Biochemist: The target is ferredoxin from Pusillimonas, and the binder is an antibody Fv whose heavy and light chains we call HC and LC, each numbered sequentially from its first residue.

Target sequence: MAFVVTESCIACKYTDCVSVCPMECFFEGPNFMVINPDECIDCSICVGQCPVGAIVEASEIAPDQAHFVQLNRDLSHDPRWKRITQAKPPLPEHEVWAAAKNKLHLLKQQIET

Starting Fv: VH: EVKLLESGPGLVAPSESLSITCTISGFSVTDHSVSWIRQPPGKGLEWLGVIFRKGQKFFNSLFKSRLSITRDNSKSQVFLEMDSLQTDDTAMYYCAKISSSSKRSYWGQGTSVTVSS VL: EIVMTQSPKFMSTSIGDRVNITCKATQNLGRSFTWYQQKPGQSPQALIFLATNRYTGVPARFTGSGSGTDFTLTINNVKSEDLADYFCLQYSTLSNTFGSGTKLEIK

Predicted complex (target, then binder):
């Protein structure tokens, strides 16, 4: 069973988790990150690194977050979402959004030009 | 029902090799990791290494040169091998399924290994 | 290499007391930290994962606190069945490390 990035990451994107992943299976979008479930080995090392607790085991995901399971799979295979292996600063407004709920509408899948 | 059971030689002569088998039921070795831990008599726990669901292996750096972990998926078995045993390798050896979630971790009952001439 | 230093090494306490066991790490673990209990003659059993979360079936009198480098296991209202060795474990890296252990004895 893979690990899944959930709502708390949206608009924060702390990235503390990516540098510890031995499989380098994180992919980034403009304001969110996802895990490729087919590459994840379930080592759990990333979970304890996230400041907002965004990463959970798929089998333990809360019902109101369950749609992130398929979302992580879909976005990790989106050609616009690139593998990320080195931590970056969090997004500028991360403190505004760290404790916020119901953030799915904020998710950006691509940068518009 | 998850069970892990260690099986080992009991007594090993110094400088020889150790081979321990972990026989597993209640989960697939290709779906979950299996860890190896030992405990010398009257002492603390020493983490030895792990094999992950896709076959990746990682070892305690103090033992890395002497350790090997392999598995046989068809027999639901994981193997620990250690070379060049000395008397301070005498310990109880455990295999375990460590959980990072609210689900319980599972440990075998352990197998005692004594290194003595 | 991450070193996990537990204290105290030995503690003698009475039924009903509150006990604190500490574990210090040589580097920041985030919350990748677990407490184990090992009763005499038994295999270790996990109590607390992610520094603060009780495993299913663990009594509420066991609480974990801390993050980063300093972690504490608190046992409230100690019972006779809490006689055990207690170990911390870090899993912030692929190579895990157990702490040195704390022996809890009941007077």

Every structure and every effect discussed here was computed, the effects from scores of the modelled interface; nothing was measured at the bench. The first variant carries one mutation in CDR-H1, HC His32 to Gln. What does it do?

Structural biologist: It is predicted to be harmless, with binding about level with the starting design, which stays the template. HC His32 only grazes target Met1, and Gln32 only grazes target Glu57. Elsewhere, the backbone of HC Lys103 gains a hydrogen bond to Glu60, while HC Lys54 no longer rests against Glu39. Swapping one faint contact for another probably matters little.

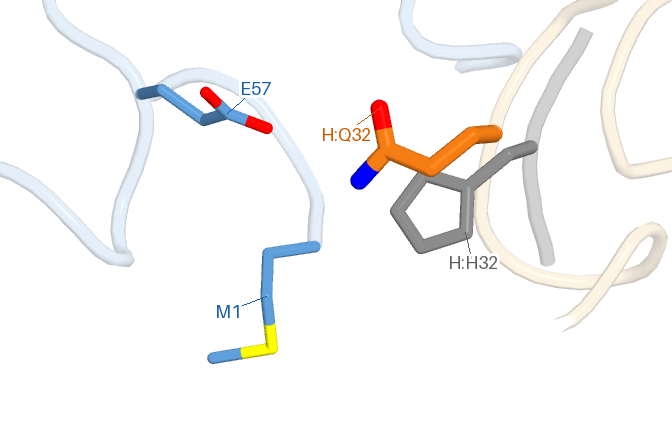
HC His32 to Gln, with the old side chain in gray, the new one in orange, and target residues Met1 and Glu57 in blue. The close-ups each come from a single predicted structure, whose polar contacts are dashed; the description keeps to bonds found in a majority of the models.

Biochemist: Now the light chain. LC Tyr55, in CDR-L2, becomes Lys, so an aromatic ring gives way to a flexible positive charge.

Structural biologist: This variant is expected to be a stronger binder, and it becomes the template with LC Lys55 in place. The contacts don't readily explain why. Neither Tyr55 nor Lys55 holds any lasting contact with the target. At a distance, HC Ser101 now touches target Phe3, and HC Lys54 lets go of Glu39, but neither change accounts clearly for the gain.

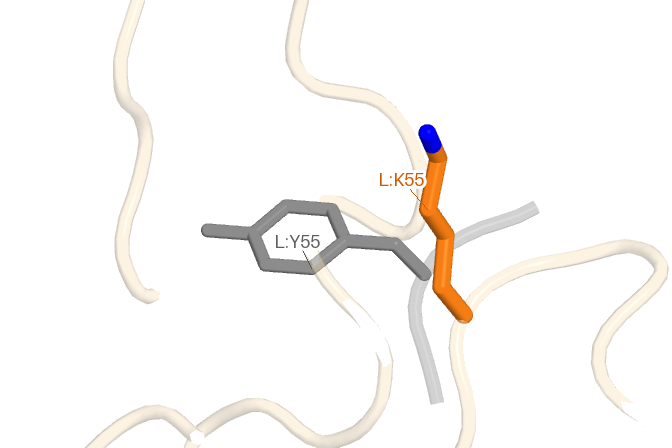
LC Tyr55 to Lys, with no target residue close enough to be drawn.

Biochemist: Two neighbouring mutations in CDR-H2 come together next: HC Phe52 to Tyr and HC Arg53 to Gly.

Structural biologist: In silico the pair performs on a par with the template, which is kept. Tyr52 covers target Ile41 and Cys43 just as Phe52 did. Arg53 is the surprise: it has a salt bridge with Asp42 and hydrogen bonds to the backbone of Pro37 and Cys40, and Gly53 has none of these. HC Lys54 does pick up a hydrogen bond to the backbone of Cys40, which may offset part of the loss.

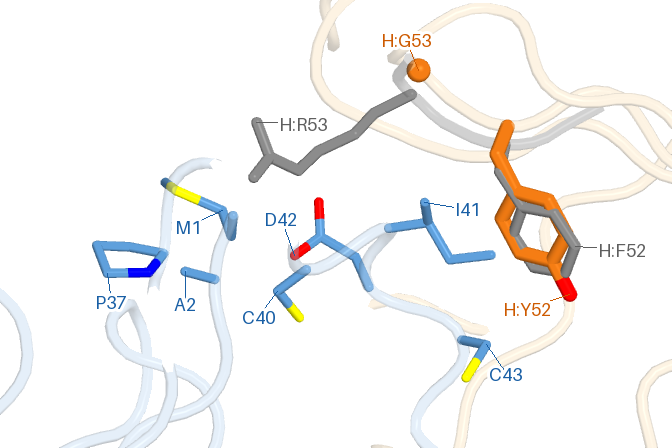
HC Phe52 to Tyr and HC Arg53 to Gly, with target residues Met1, Ala2, Pro37, Cys40, Ile41, Asp42 and Cys43.

Biochemist: In CDR-L1, LC Arg31 to Leu is combined with LC Ser32 to Gln. One mutation removes a charge, the other lengthens a polar side chain.

Structural biologist: Together they are predicted to diminish binding, so the template stands. That isn't obvious from position 32, where Gln32 gains hydrogen bonds to the backbone of target Ser44, Ile45 and Gly48, while Ser32 made only passing contact. Leu31 still lies against Gly48 but loses the backbone-to-backbone hydrogen bond there, and the backbone of LC Leu29 loses its bond to Gln49. Perhaps the longer side chain disturbs the loop's backbone contacts, though the pair can't tell us which mutation is responsible.

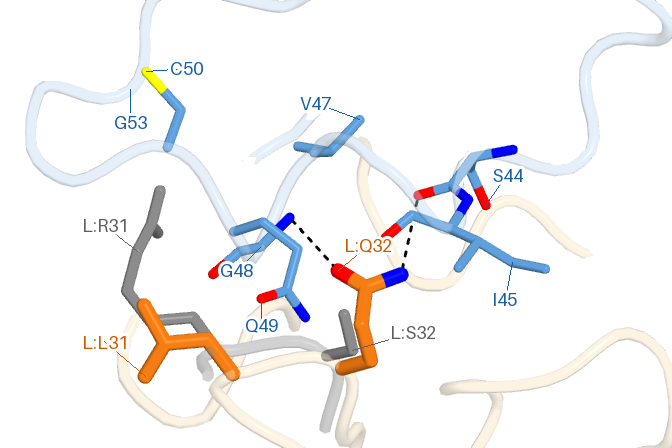
LC Arg31 to Leu and LC Ser32 to Gln, with target residues Ser44, Ile45, Val47, Gly48, Gln49, Cys50 and Gly53.

Biochemist: Three mutations arrive at once here: HC Lys103 to Tyr in CDR-H3, plus LC Gly30 to Lys and LC Ser32 to Asn in CDR-L1.

Structural biologist: The triple variant outperforms the template in silico and replaces it, carrying all three mutations forward. LC Gly30 merely brushes the target, whereas Lys30 forms a salt bridge with target Asp16 and lies along Gln49. Asn32 adds hydrogen bonds to the backbone of Ile45 and Gly48. HC Tyr103, like Lys103 before it, only skims Glu60. The new pairing of opposite charges at Asp16 is a plausible contributor, but the three effects aren't separated.

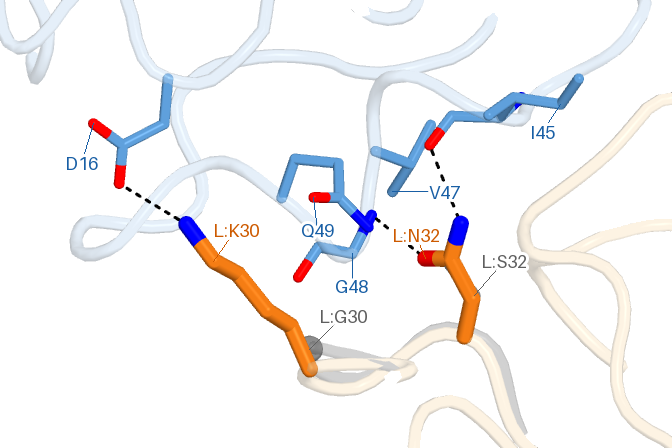
LC Gly30 to Lys and LC Ser32 to Asn, with target residues Asp16, Ile45, Val47, Gly48 and Gln49.

Biochemist: What about a very small mutation in CDR-L3, LC Ser92 to Ala, which trades a hydroxyl for a plain methyl group?

Structural biologist: Predicted binding doesn't move, and the template is unchanged. Ser92 has slight contact with target Ile45, and so does Ala92. The hydroxyl makes no hydrogen bond to the target in the model, so there is little to lose.

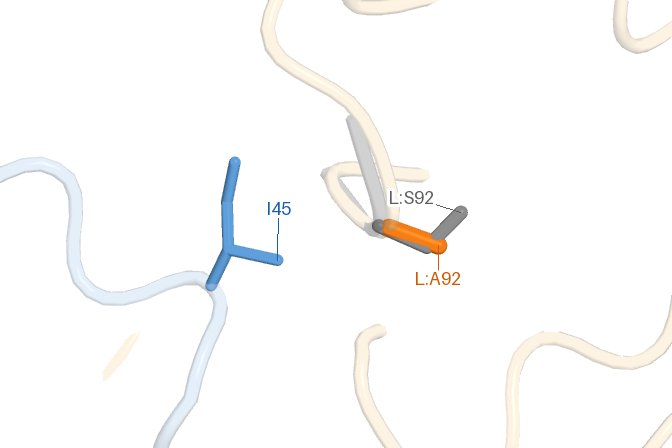
LC Ser92 to Ala, with target residue Ile45.

Biochemist: LC Arg31 to Leu now appears by itself, on a template that has Lys30 and Asn32 beside it.

Structural biologist: On its own it is predicted to be harmless, and the template keeps Arg31. The side chain's hydrogen bond to the backbone of target Cys50 disappears. However, the backbone-to-backbone bond with Gly48 survives, as does the packing against that glycine. The useful part of this position seems to be its backbone. That shifts suspicion for the earlier weak pair towards Gln32, although the surrounding loop has changed since then.

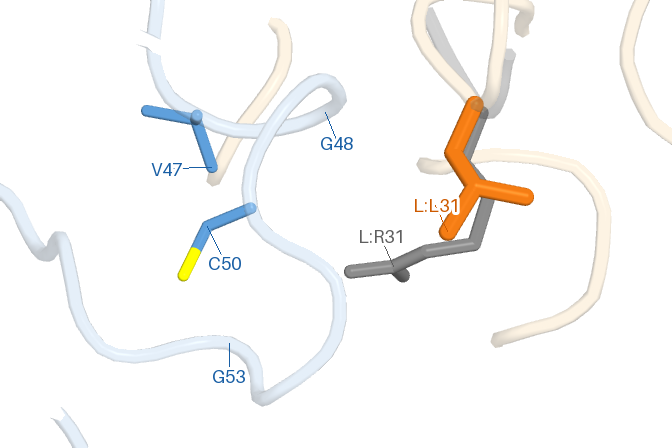
LC Arg31 to Leu, with target residues Val47, Gly48, Cys50 and Gly53.

Biochemist: Back to the heavy chain for HC Phe52 to Ile in CDR-H2, together with HC Ser100 to Arg in CDR-H3.

Structural biologist: The pair is predicted to be strongly harmful, and the template stays. Ile52 still touches target Ile41 but gives up Cys43, and HC Arg53, Lys54 and Gln56 all lose their packing on Ile41. Arg100 does gain a hydrogen bond to the backbone of Cys43 and contact with Ser44, evidently without making up the difference. Losing the flat aromatic ring may loosen the whole patch around Ile41, but a bulky, charged Arg100 could be equally to blame.

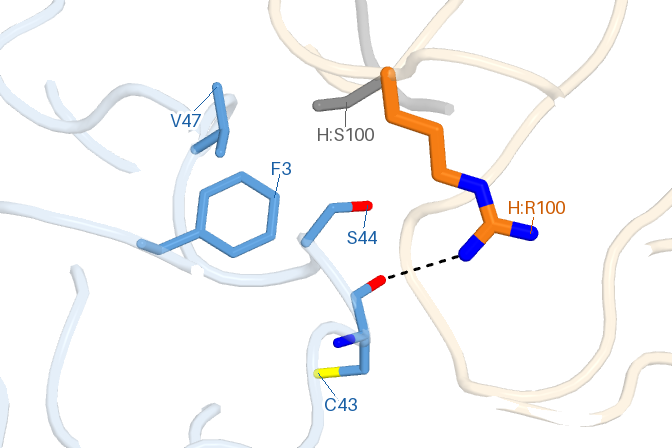
HC Ser100 to Arg, with target residues Phe3, Cys43, Ser44 and Val47.

Biochemist: The next variant has LC Thr93 to Ile in CDR-L3, a greasier side chain of similar size.

Structural biologist: It is predicted to bind worse, so Thr93 remains in the template. Thr93 is only in light contact with target Ile45, and Ile93 has no lasting contact at all. Its neighbour LC Leu94 also comes away from Pro22, while HC Ser99 gains a hydrogen bond to Ser44. The lost hydrophobic contact at Pro22 is the likelier source of the drop.

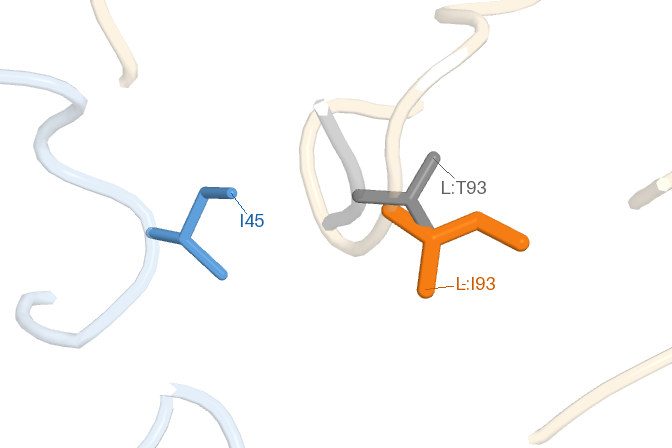
LC Thr93 to Ile, with target residue Ile45.

Biochemist: HC Phe52 changes again, this time to Asn, alongside HC Tyr103 to His in CDR-H3.

Structural biologist: This variant underperforms in silico, and the template holds. Phe52 sits firmly on target Ile41 and Cys43, whereas Asn52 makes only weak contact with Ile41 and Asp42. HC Gln56 leaves Ile41 too, and a new hydrogen bond from HC Ser33 to Asp42 doesn't compensate. His103 skims Glu60 much as Tyr103 did. A small polar side chain is probably a poor cover for Ile41, though position 103 changed at the same time.

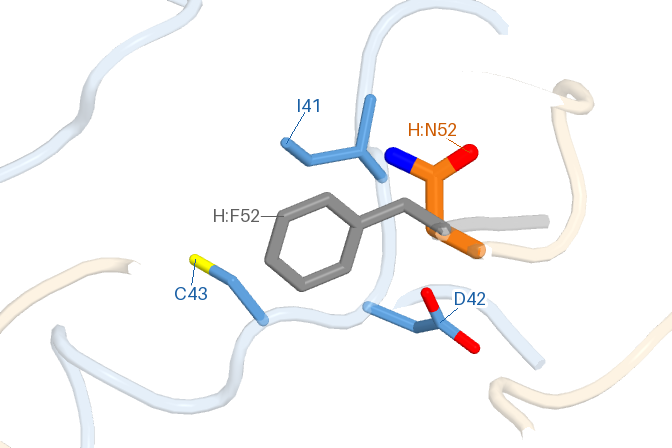
HC Phe52 to Asn, with target residues Ile41, Asp42 and Cys43.

Biochemist: Another triple follows: HC Ser100 to Ala, LC Arg31 to Leu and LC Ser92 to Ala.

Structural biologist: The predicted binding is essentially that of the template, which we keep. Ala100 has the same slight contact with target Ser44 and Val47 as Ser100, and Ala92 still grazes Ile45. Leu31 again loses the bond to Cys50 but retains its backbone link to Gly48. None of the three side chains appears to carry much of the binding here.

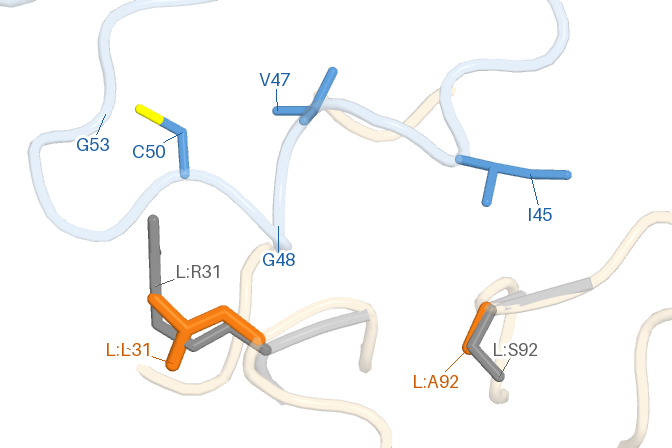
LC Arg31 to Leu and LC Ser92 to Ala, with target residues Ile45, Val47, Gly48, Cys50 and Gly53.

Biochemist: LC Ser92 now becomes Val, larger and more hydrophobic than Ala.

Structural biologist: It is predicted to be neutral, and Ser92 stays. Val92 reaches a little further, lightly touching target Val20 and Gln49 as well as Ile45. LC Asn32 gains a hydrogen bond to Gln49, while HC Gln56 loses its hold on Ile41. These small gains and losses may simply cancel.

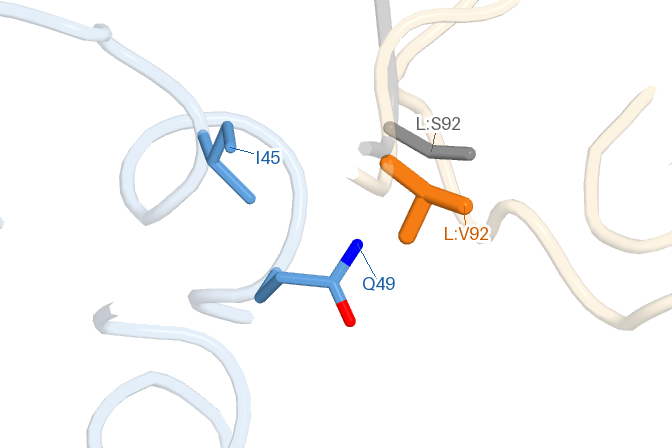
LC Ser92 to Val, with target residues Ile45 and Gln49.

Biochemist: Next, HC Ser100 to Ala is combined with two CDR-L1 mutations, LC Lys30 to Gly and LC Asn32 to Ser.

Structural biologist: The combination is expected to be a weaker binder, so Lys30 and Asn32 stay in the template. Gly30 has no side chain to maintain the salt bridge with target Asp16. Ser32 hydrogen-bonds to Gln49 in place of the backbone of Ile45 and Gly48. At position 100, Ala packs on Ser44 and its backbone bonds to it, so that site looks intact. The lost charge pair is a reasonable suspect, but Asn32 changed as well.

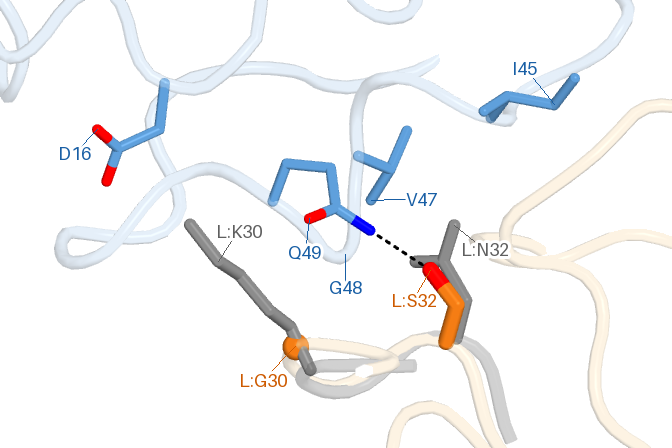
LC Lys30 to Gly and LC Asn32 to Ser, with target residues Asp16, Ile45, Val47, Gly48 and Gln49.

Biochemist: In CDR-L3, LC Tyr91 to His swaps a large aromatic ring for a smaller, more polar one.

Structural biologist: It is predicted to be harmless, leaving the template as it was. Tyr91 lightly touches target Ser44 and Ile45, and His91 retains only the contact with Ile45. The backbone of LC Leu29 also loses its hydrogen bond to Gln49. With so little contact at the start, position 91 probably has little to give up.

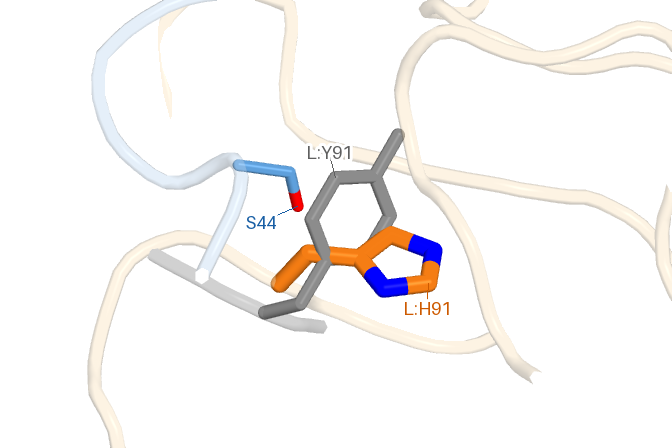
LC Tyr91 to His, with target residue Ser44.

Biochemist: HC Arg104 to Phe, in CDR-H3, is now paired with LC Asn32 to Ser.

Structural biologist: The pair is predicted to boost binding, and both mutations enter the template. Arg104 rests on target Glu60, but Phe104 has no lasting contact, and Ser32 bonds to Gln49 alone. What changes is the pose, which shifts. HC Arg53 now forms salt bridges with Asp42 and Glu57 in exchange for its bonds to the backbone of Pro37 and Cys40, and HC Lys54 bonds to the backbone of Cys40. The added charge pairing could explain the gain, but which mutation brings it about is unclear.

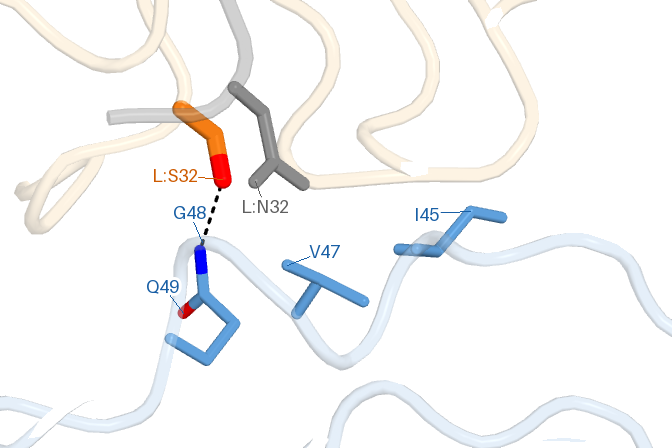
LC Asn32 to Ser, with target residues Ile45, Val47, Gly48 and Gln49.

Biochemist: Three more mutations: HC Ile98 to Ser and HC Ser99 to Asn in CDR-H3, with LC Lys30 to Asn in CDR-L1.

Structural biologist: This variant is predicted to bind far worse, and the template is retained. Asn30 hydrogen-bonds to target Gln49 but can't replace the salt bridge with Asp16, since it carries no charge. HC Lys54 also loses its salt bridge with Asp42. Ser98 drops the faint touch that Ile98 had on Ser44, and Asn99 is much like Ser99. Two lost charge pairs fit a large drop, though the share due to each mutation is unknown.

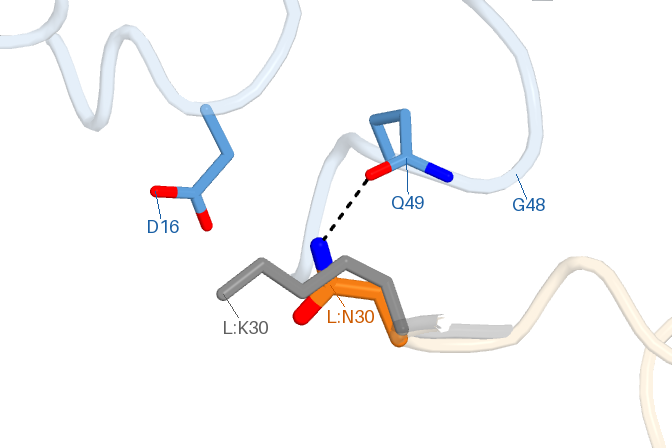
LC Lys30 to Asn, with target residues Asp16, Gly48 and Gln49.

Biochemist: LC Thr93 returns, now mutated to Arg, which is long and positively charged.

Structural biologist: Predicted binding is about equal to the template's, so Thr93 stays. Arg93 spreads light contact over target Val20, Ile45 and Gln49, where Thr93 touches only Ile45. It finds no acidic partner in the model, which may be why the extra length brings no benefit.

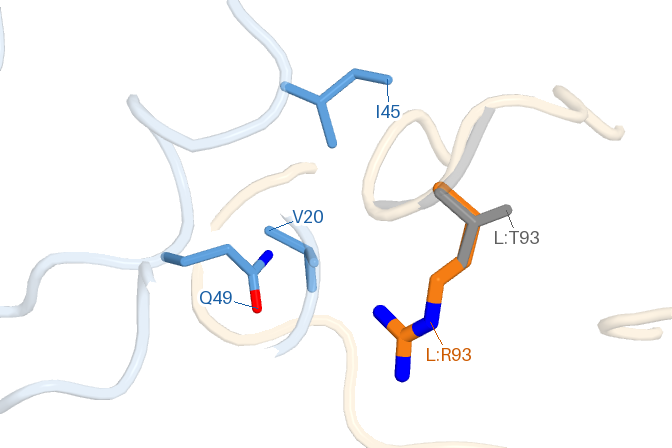
LC Thr93 to Arg, with target residues Val20, Ile45 and Gln49.

Biochemist: And HC Ser100 to Ala as a single mutation, in the shifted pose?

Structural biologist: It is predicted to be harmless, and the template keeps Ser100. The serine's hydrogen bond to target Glu60 is lost, but Ala100 still packs on Glu57. That one hydrogen bond seems to contribute little.

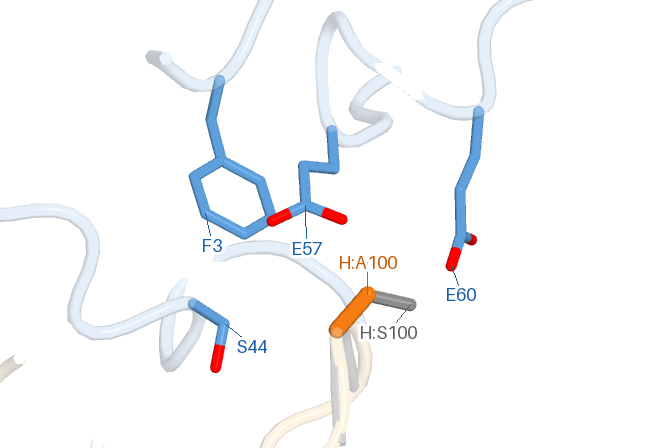
HC Ser100 to Ala, with target residues Phe3, Ser44, Glu57 and Glu60.

Biochemist: Which design comes out on top, and how does it differ from the start?

Structural biologist: The best is the template that emerged from HC Arg104 to Phe with LC Asn32 to Ser. It is predicted to bind far better than the starting Fv and differs from it at four positions: HC Tyr103, HC Phe104, LC Lys30 and LC Lys55. LC position 32 is back to its original Ser.

Best design: VH: EVKLLESGPGLVAPSESLSITCTISGFSVTDHSVSWIRQPPGKGLEWLGVIFRKGQKFFNSLFKSRLSITRDNSKSQVFLEMDSLQTDDTAMYYCAKISSSSYFSYWGQGTSVTVSS VL: EIVMTQSPKFMSTSIGDRVNITCKATQNLKRSFTWYQQKPGQSPQALIFLATNRKTGVPARFTGSGSGTDFTLTINNVKSEDLADYFCLQYSTLSNTFGSGTKLEIK

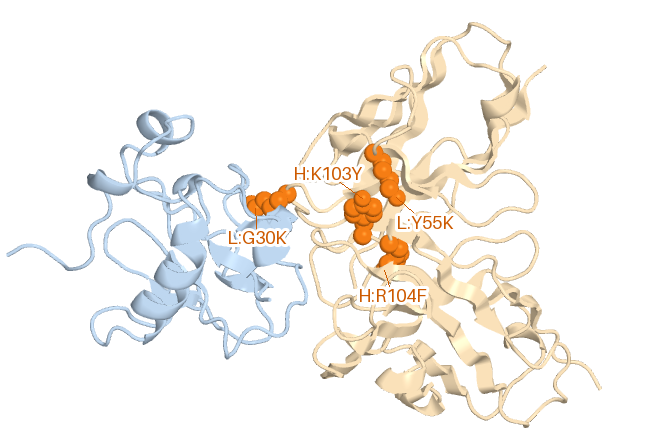
The whole final complex, with the target in pale blue, the binder in pale orange, and the side chains that differ from the start as orange spheres.

Biochemist: So what does this target want from a binder?

Structural biologist: The predictions favor an aromatic side chain at HC position 52, covering target Ile41 and Cys43. Tyr is tolerated there, while the variants with Ile or Asn do worse, each with a second mutation present. Beside it, positive charges at HC 53 and 54 suit Asp42 and Glu57. Arg53 isn't proven essential, because Gly was tolerated alongside Tyr52 in the earlier pose.

On the light chain, Lys at position 30 suits Asp16. Gaining it accompanies a better prediction, and losing it to Gly or Asn accompanies worse ones, always in combinations. At LC 31 the backbone bond to Gly48 seems to matter more than the side chain, as Leu does no harm alone. LC 32 is best kept short: Ser and Asn both occur in improved designs, and Gln only in a weaker one. LC Leu94 offers a hydrophobic contact with Pro22 and Ile45, but was never mutated itself.

LC 91 and 92 are forgiving, as is HC 100 towards Ala. The things to avoid are a small polar residue at HC 52, an uncharged one at LC 30, and Ile at LC 93, where Arg is tolerated. Arg at HC 100 and changes at HC 98 and 99 call for caution, since they appear only in poor combinations. LC Lys55 is favored for reasons the contacts don't reveal.